The target is ribonuclease VapC from Actinomycetota.

Target sequence: MIVVDASVLAVALGDDGSDGERARVRLTDEVLAAPEIVDLETVSVWRRHVAAKLMTARRATLAVSDLENLPLQRSPHRPLLDRIWELRHGVSPYDAAYVALAEALDVVLVTADARLARAPGIRCDIEAIAGPSPAR

Starting minibinder sequence: SKKFNLEELKEIVAAYAEEVYQKVKGLGSVEEKVKEAKKLVEKIGKENEDLSLLMLALIEMKVRKRVKKEAAEQ

Co-folded model of the target and the binder:
């Protein structure tokens, strides 16, 4: 089981290049978990990409369908609010929801955001998959 | 709205995976089969705009697993 954030899902379901392929390979054969806000955050990424002409509306429509069909254990954030609040000095509440869930489940958080992987005070392992230009 | 539910997705993935496997099973090495399977899946994606990136990835993975399983049994 792994916790995934919106940066990973947006790339895995919406990017037809090598970053997307790497993300899809990482998620294969894993049980996936995330806070429920992941759906809105992921769709928001695709909305911006379509508006910027980085992604076609057709690709985004298929990606939304994939997100809906994806076996993903969605968790409410309300039980995590105390831990989200504790993390406020180093991590945004949106990012802290993923961290707090990964800590509560005692599993790795997989992210495409290398900055999150370096944040202090986190009590779970964080794996960055679409980070720096060098190989991994 | 959406084109496929989960059961339809699985059936379509299995059908394409069988088609691709049949086209690569006669090649020599595992590496040749996997490389050709990837090219065939990319072609399928270009010809069928209703197939999502997740569906294409699942087709390729299913073929790859079958090719590697058969090589290990020989």
């Amino acid at each position: 089981m792994i916790v995934v954030d919106a940066s990973v899902l947006a790339v895995a379901l919406g990017d037809d290049g090598s970053d997307g392929e790497r993300a899809r390979v990482r998620l294969t054969d894993e049980v996936l978990a995330a806070p429920e806000i992941v759906d809105l955050e992921t769709v928001s990424v695709w909305r911006r990409h379509v508006a910027a002409k980085l992604m076609t509306a057709r690709r985004a429509t298929l990606a939304v369908s994939d997100l809906e069909n994806l076996p993903l254990q969605r968790s409410p954030h309300r039980p995590l609010l105390d831990r989200i609040w504790e993390l406020r000095h180093g991590v945004s509440p949106y990012d802290a929801a993923y961290v707090a869930l990964a800590e509560a489940l005692d599993v790795v958080l997989v992210t495409a955001d290398a900055r999150l992987a370096r944040a202090p005070g986190i009590r779970c392992d964080i794996e960055a998959i679409a980070g720096p230009s060098p190989a991994r | 709205s959406k084109k496929f539910n989960l059961e339809e997705l699985k059936e379509i993935v299995a059908a394409y995976a069988e088609e691709v496997y049949q086209k690569v099973k006669g090649l020599g090495s595992v590496e040749e089969k996997v490389k050709e399977a990837k090219k065939l899946v990319e072609k399928i994606g270009k010809e069928n705009e209703d197939l999502s990136l997740l569906m294409l990835a699942l087709i390729e993975m299913k073929v790859r697993k079958r090719v590697k399983k058969e090589a290990a049994e020989q």

Every structure and outcome here is a computed prediction, and none has been measured.

## Mutant 1: K3R/D50A/S52N

Would K3R/D50A/S52N be predicted to bind less well than the starting design?

Result: Yes, less well. All three mutations lie in binder loops. Neither sequence can be placed reliably on the target, so contacts cannot explain the difference. The starting design remains the current lead.

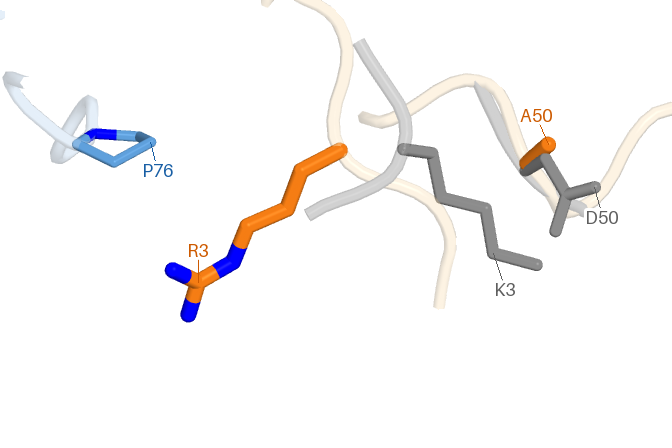
K3R and D50A with target P76, the old binder overlaid on the new pose; old side chains are gray, new ones orange and target residues blue. Dashes in these pictures mark polar contacts in a single prediction; the text counts only contacts that most of the models share.

## Mutant 2: L9R

Judge the L9R mutant: does predicted binding drop?

Result: No, it climbs. The binder now adopts a defined position, with R9 in its first helix forming a hydrogen bond to target S65 and a salt bridge to target D66. Leucine can make neither interaction, so arginine probably helps anchor the binder on this polar stretch of target helix. This mutant becomes the current lead.

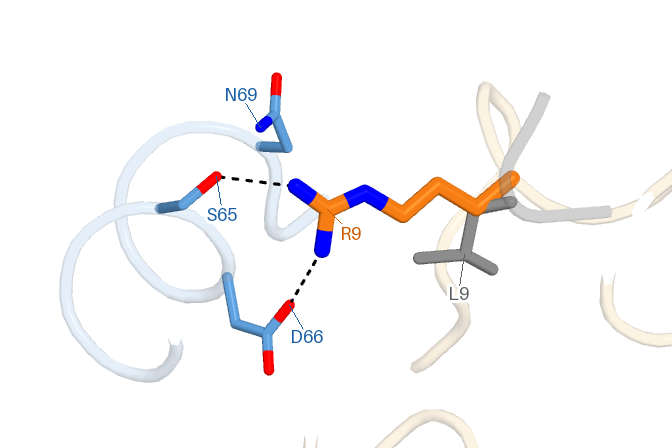
L9R with target S65, D66 and N69.

## Mutant 3: S1M/R9D/E49I

Should S1M/R9D/E49I be considered a downgrade from the current lead?

Result: Yes, a severe predicted downgrade, with no dependable binding mode. R9D puts a negative charge where arginine pairs with target D66. E49I removes the carboxylate through which a binder loop pairs with target R58, while binder S1 has no consistent contact to lose. Either broken charge pair could be responsible.

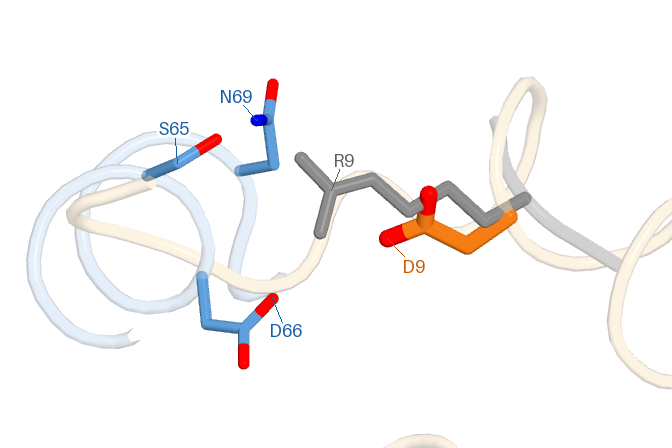
R9D overlaid on the earlier pose, with target S65, D66 and N69.

## Mutant 4: S52R

Is S52R estimated to strengthen, weaken or preserve binding?

Result: It weakens binding greatly, by this estimate. Binder S52 sits in the loop before helix 3 and hydrogen bonds to target D66. With arginine there, the binder's placement becomes uncertain. Although its charge complements aspartate, arginine may be too long to reproduce serine's close interaction.

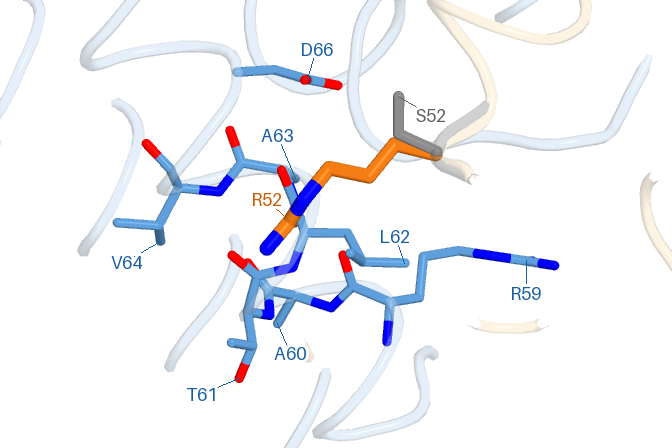
S52R overlaid on the earlier pose, with target R59 through V64 and D66.

## Mutant 5: F4Q

Would F4Q be expected to bind less well than the current lead?

Result: No, about as well. Neither phenylalanine nor glutamine consistently reaches the target from this position in the binder's opening loop, which may explain why trading an aromatic ring for an amide matters little. The current lead keeps F4.

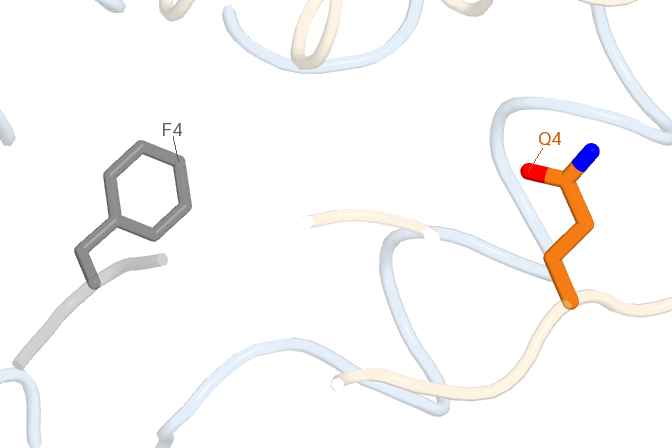
F4Q, with the old binder overlaid on the new pose and no target residue near enough to draw.

## Mutant 6: L54W

Consider L54W: does modelled binding fall?

Result: No, it rises sharply. In binder helix 3, L54 rests against target L13 and D66. Tryptophan keeps those partners and also reaches target R24, L27, T28 and L70, suggesting that its broad ring fills a partly hydrophobic site that leucine underfills.

The binder also shifts: its L53 and A57 now meet target R24, and its L6 backbone hydrogen bonds to target N69. L54W joins L9R in the current lead.

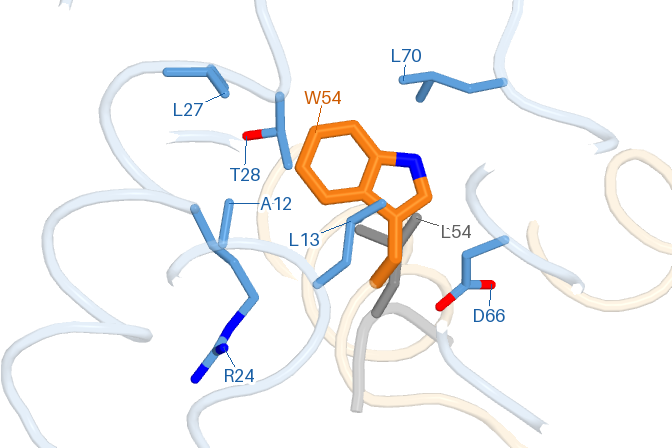
L54W among target A12, L13, R24, L27, T28, D66 and L70.

## Mutant 7: M61A

Does M61A count as a step down in the predictions?

Result: No, essentially a lateral move. M61, farther along binder helix 3, lies against target T28 and D29, whereas alanine only grazes them. Methionine's contact with these polar residues apparently adds little. The current lead is unchanged.

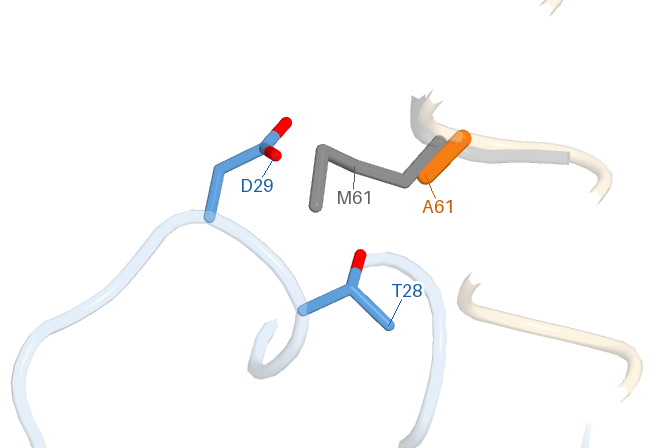
M61A beside target T28 and D29.

## Mutant 8: S1D/E7K/R9A

What is the best estimate for S1D/E7K/R9A: stronger, weaker or unchanged binding?

Result: Weaker, by this estimate. R9A gives up the hydrogen bond to target S65, the salt bridge to D66 and contact with N69. Binder position 1 only brushes the target before and after, and position 7 makes no lasting contact.

Elsewhere, binder F4 and L6 gain contacts with target N69, while binder L53 loses target D15. Losing arginine is the likeliest cause, though this mutant does not isolate it. None of the mutations is kept.

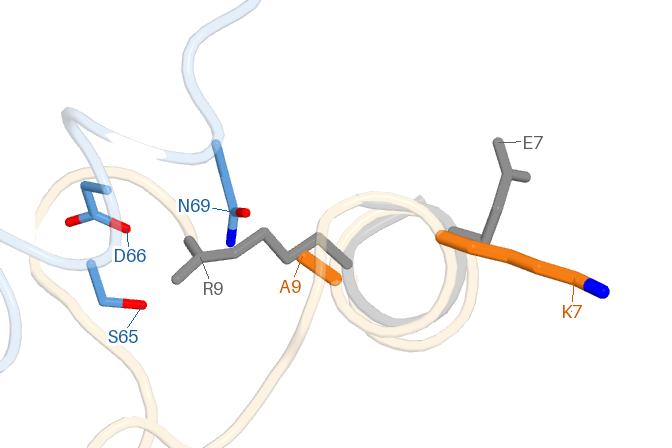
R9A and E7K with target S65, D66 and N69.

## Mutant 9: A57E

Would A57E be predicted to bind less well than the current lead?

Result: Yes, less well. A57 in binder helix 3 sits against target R24. Glutamate adds a salt bridge to that arginine and a contact with target T28, but binder L58 loses its contact with T28, and binder M61 and K65 no longer rest on target D29. The larger side chain may disturb the fit of the helix by more than the salt bridge repays. A57 stays.

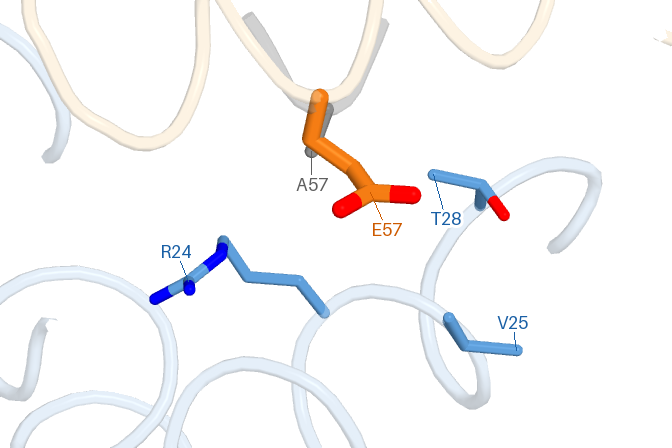
A57E with target R24, V25 and T28.

## Mutant 10: L6K/M61A/K68E

Judge L6K/M61A/K68E: does computed binding drop?

Result: No, it climbs. Binder position 6, in helix 1, keeps its backbone hydrogen bond to target N69. In binder helix 3, M61A again loosens contact with target T28 and D29, and position 68 has no regular partner as either lysine or glutamate.

These contacts do not explain the gain. M61A alone is neutral, and no single mutation can take the credit. All three enter the current lead.

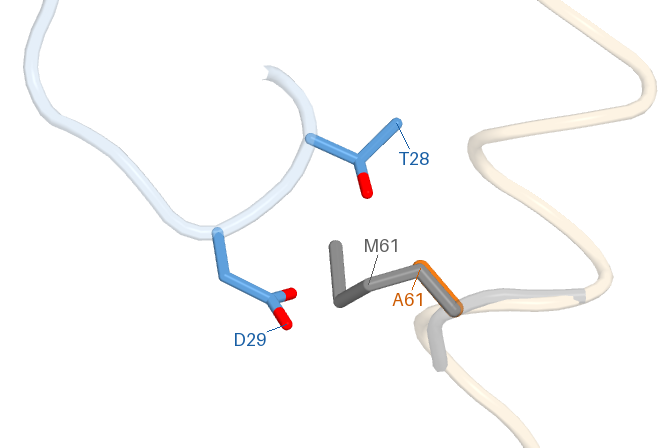
M61A with target T28 and D29.

## Mutant 11: R64K

Should R64K be regarded as a downgrade?

Result: No, the prediction is a sideways move. R64 in binder helix 3 forms a salt bridge with D29 in a target loop. The shorter lysine keeps the charge but loses the contact, suggesting that this bridge is dispensable. The current lead retains R64.

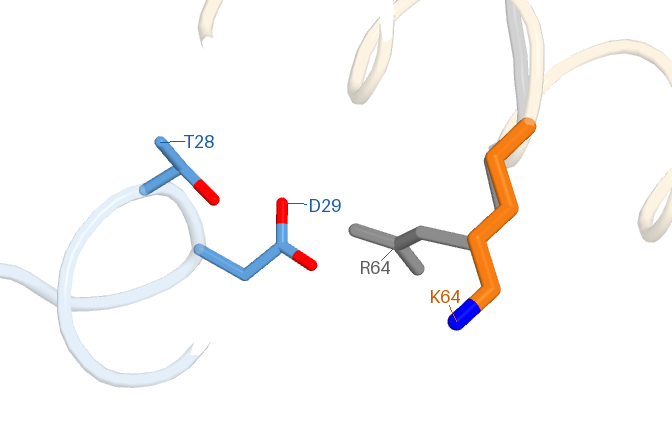
R64K with target T28 and D29.

## Mutant 12: R9Y/S52E/L53Q

Is R9Y/S52E/L53Q expected to strengthen, weaken or preserve binding?

Result: It is expected to weaken binding drastically, and no reliable complex emerges. R9Y removes the charge paired with target D66, and S52E puts an acid in place of that same aspartate's hydrogen bond donor. L53Q replaces a helix 3 leucine that lies across target G14, D15, D16, R24 and R59 with a polar residue. Any of these could contribute, and none is kept.

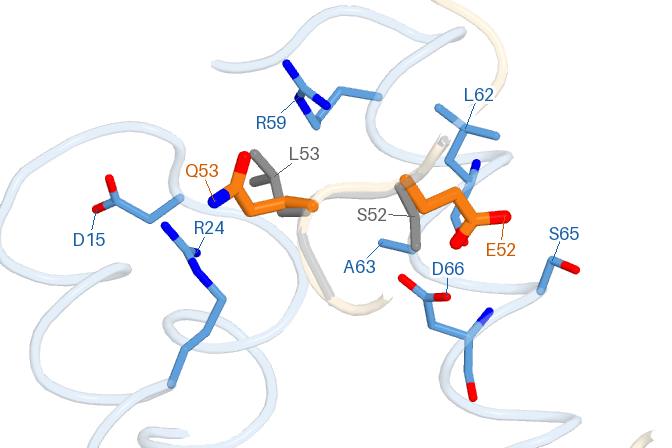
L53Q and S52E overlaid on the earlier pose, with target residues including D15, R24, R59 and D66.

## Mutant 13: S52A

Would S52A bind less well than the current lead in the model?

Result: Yes, far less well, and the binder no longer has a clear predicted position. Alanine removes only the hydroxyl that bonds to target D66. Excess bulk cannot explain this loss, so the hydrogen bond, perhaps together with the loop shape it supports, appears central. S52 stays.

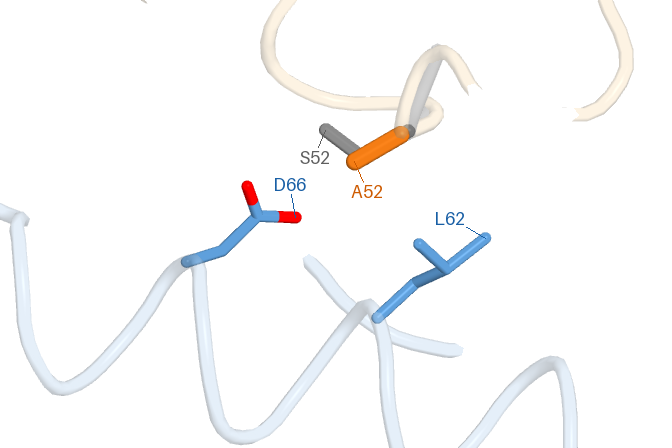
S52A overlaid on the earlier pose, with target L62 and D66.

## Mutant 14: R9E/L53R/L58I

Assess R9E/L53R/L58I: does predicted binding fall?

Result: Yes, it falls steeply, leaving the binding mode unresolved. R9E reverses the charge facing target D66, and L53R replaces a well-seated leucine with a long cation. L58I alters a binder helix 3 residue that only skims target T28. The first two are the more plausible causes, but their effects cannot be separated. The current lead stands.

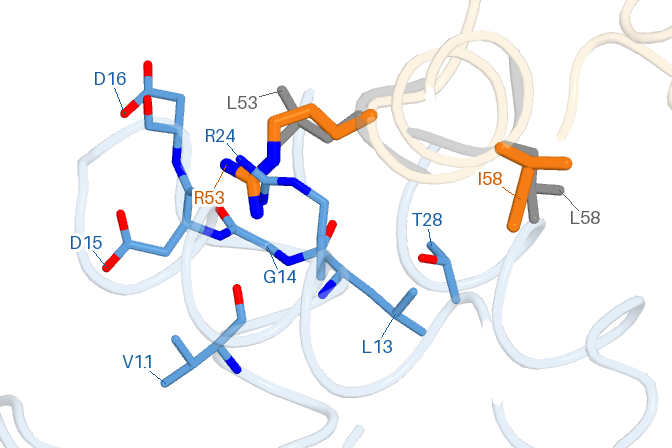
L53R and L58I overlaid on the earlier pose, with target residues including G14, D15, D16, R24 and T28.

## Mutant 15: L53K

Does L53K amount to a downgrade from the current lead?

Result: Yes, a large predicted downgrade. Lysine retains leucine's contacts with target D16 and R24 but loses G14, D15 and R59. Target R58 also loses its hydrogen bond to the binder's E49 backbone and its salt bridge to binder D50.

Despite its aspartates, this site seems to prefer a nonpolar side chain, and its arginines may repel lysine. L53 stays.

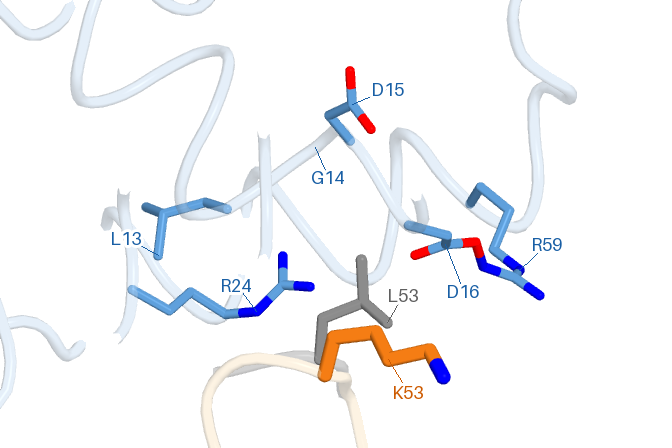
L53K with target L13, G14, D15, D16, R24 and R59.

## Mutant 16: S52K

By the best estimate, does S52K strengthen, weaken or preserve binding?

Result: It weakens predicted binding severely, and the binder cannot be positioned with confidence. Lysine could in principle pair with target D66, yet it fails to substitute for serine, as do arginine and alanine. The common thread appears to be loss of a small, precisely placed hydroxyl. The mutation is discarded.

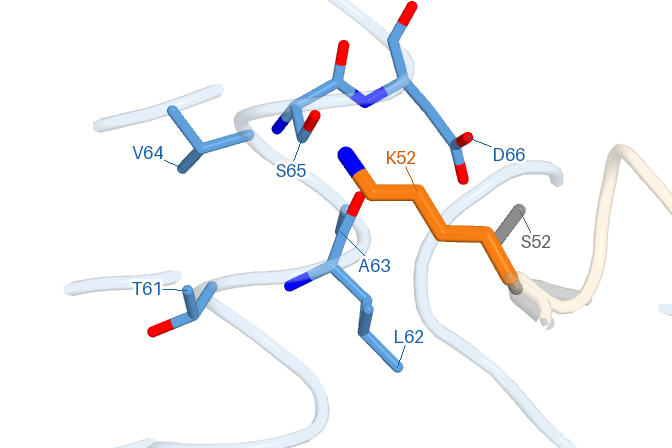
S52K overlaid on the earlier pose, with target T61 through D66.

## Mutant 17: K6Q

Would K6Q be expected to bind less well than the current lead?

Result: No, about as well. Binder position 6 keeps its backbone hydrogen bond to target N69, and glutamine adds a bond to the N69 backbone. Binder F4 also gains a backbone bond to N69, while binder L53 loses target D15. Leucine, lysine and glutamine all support the position 6 backbone bond, which may explain the tolerance. K6 stays.

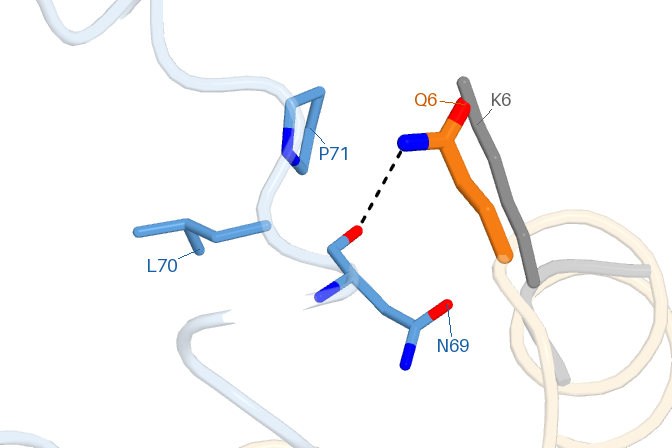
K6Q with target N69, L70 and P71.

## Mutant 18: W54R

Judge W54R: does modelled binding drop?

Result: Yes, it drops sharply, and no trustworthy arrangement remains. Binder W54 spans target L13, R24, L27, T28, D66 and L70. Arginine is also large, but would bring a charge among the target's leucines and next to its R24. Together with leucine's poorer showing, this suggests that the site needs both breadth and hydrophobicity. W54 stays.

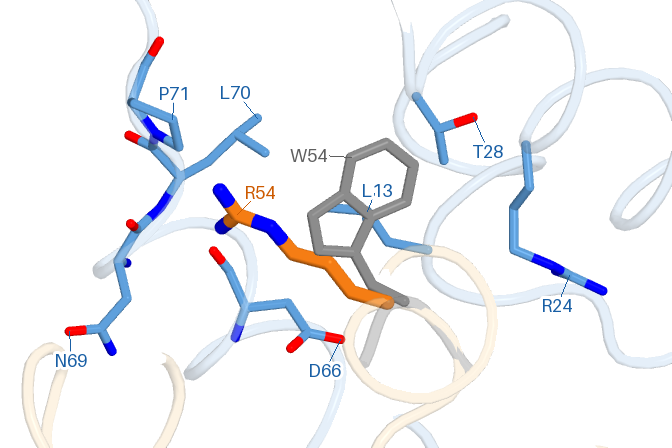
W54R overlaid on the earlier pose, with target residues including L13, R24, T28, D66 and L70.

## What this target wants from a binder

The best design overall carries L6K/L9R/L54W/M61A/K68E. It is predicted to bind far better than the starting design, with a confidently modelled interface.

Final sequence: SKKFNKEERKEIVAAYAEEVYQKVKGLGSVEEKVKEAKKLVEKIGKENEDLSLWMLALIEAKVRKRVEKEAAEQ

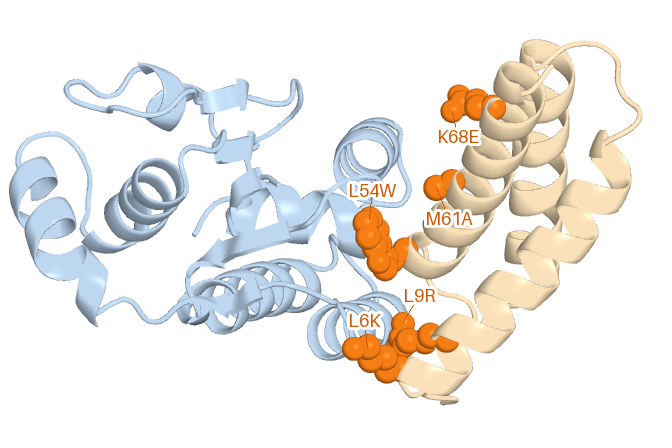
The final complex, with the target pale blue, the binder pale orange and side chains that differ from the start as orange spheres.

The predictions favor an interface built around binder positions 52 to 54: serine at 52 to hydrogen bond with target D66, nonpolar leucine at 53 against target G14 to D16, R24 and R59, and a broad aromatic tryptophan at 54 among target L13, L27 and L70. They also favor arginine at binder position 9 to engage target S65, D66 and N69, and a small alanine at 57 against target R24.

Around this core, modelled salt bridges join binder E49 and D50 to target R58, binder K3 to target E68, binder K38 to target E21, and binder R64 and K65 to target D29. Only R64 is tested alone, and its bridge appears optional. Binder positions 4, 6 and 61 tolerate the substitutions tried.

The predictions argue against replacing binder S52, placing a positive charge at 53 or 54, or putting glutamate at 57. Replacing R9 also looks unfavorable, although it is only tried alongside other mutations. At this interface, a nearby opposite charge is a poor reason to give up a side chain that already fits.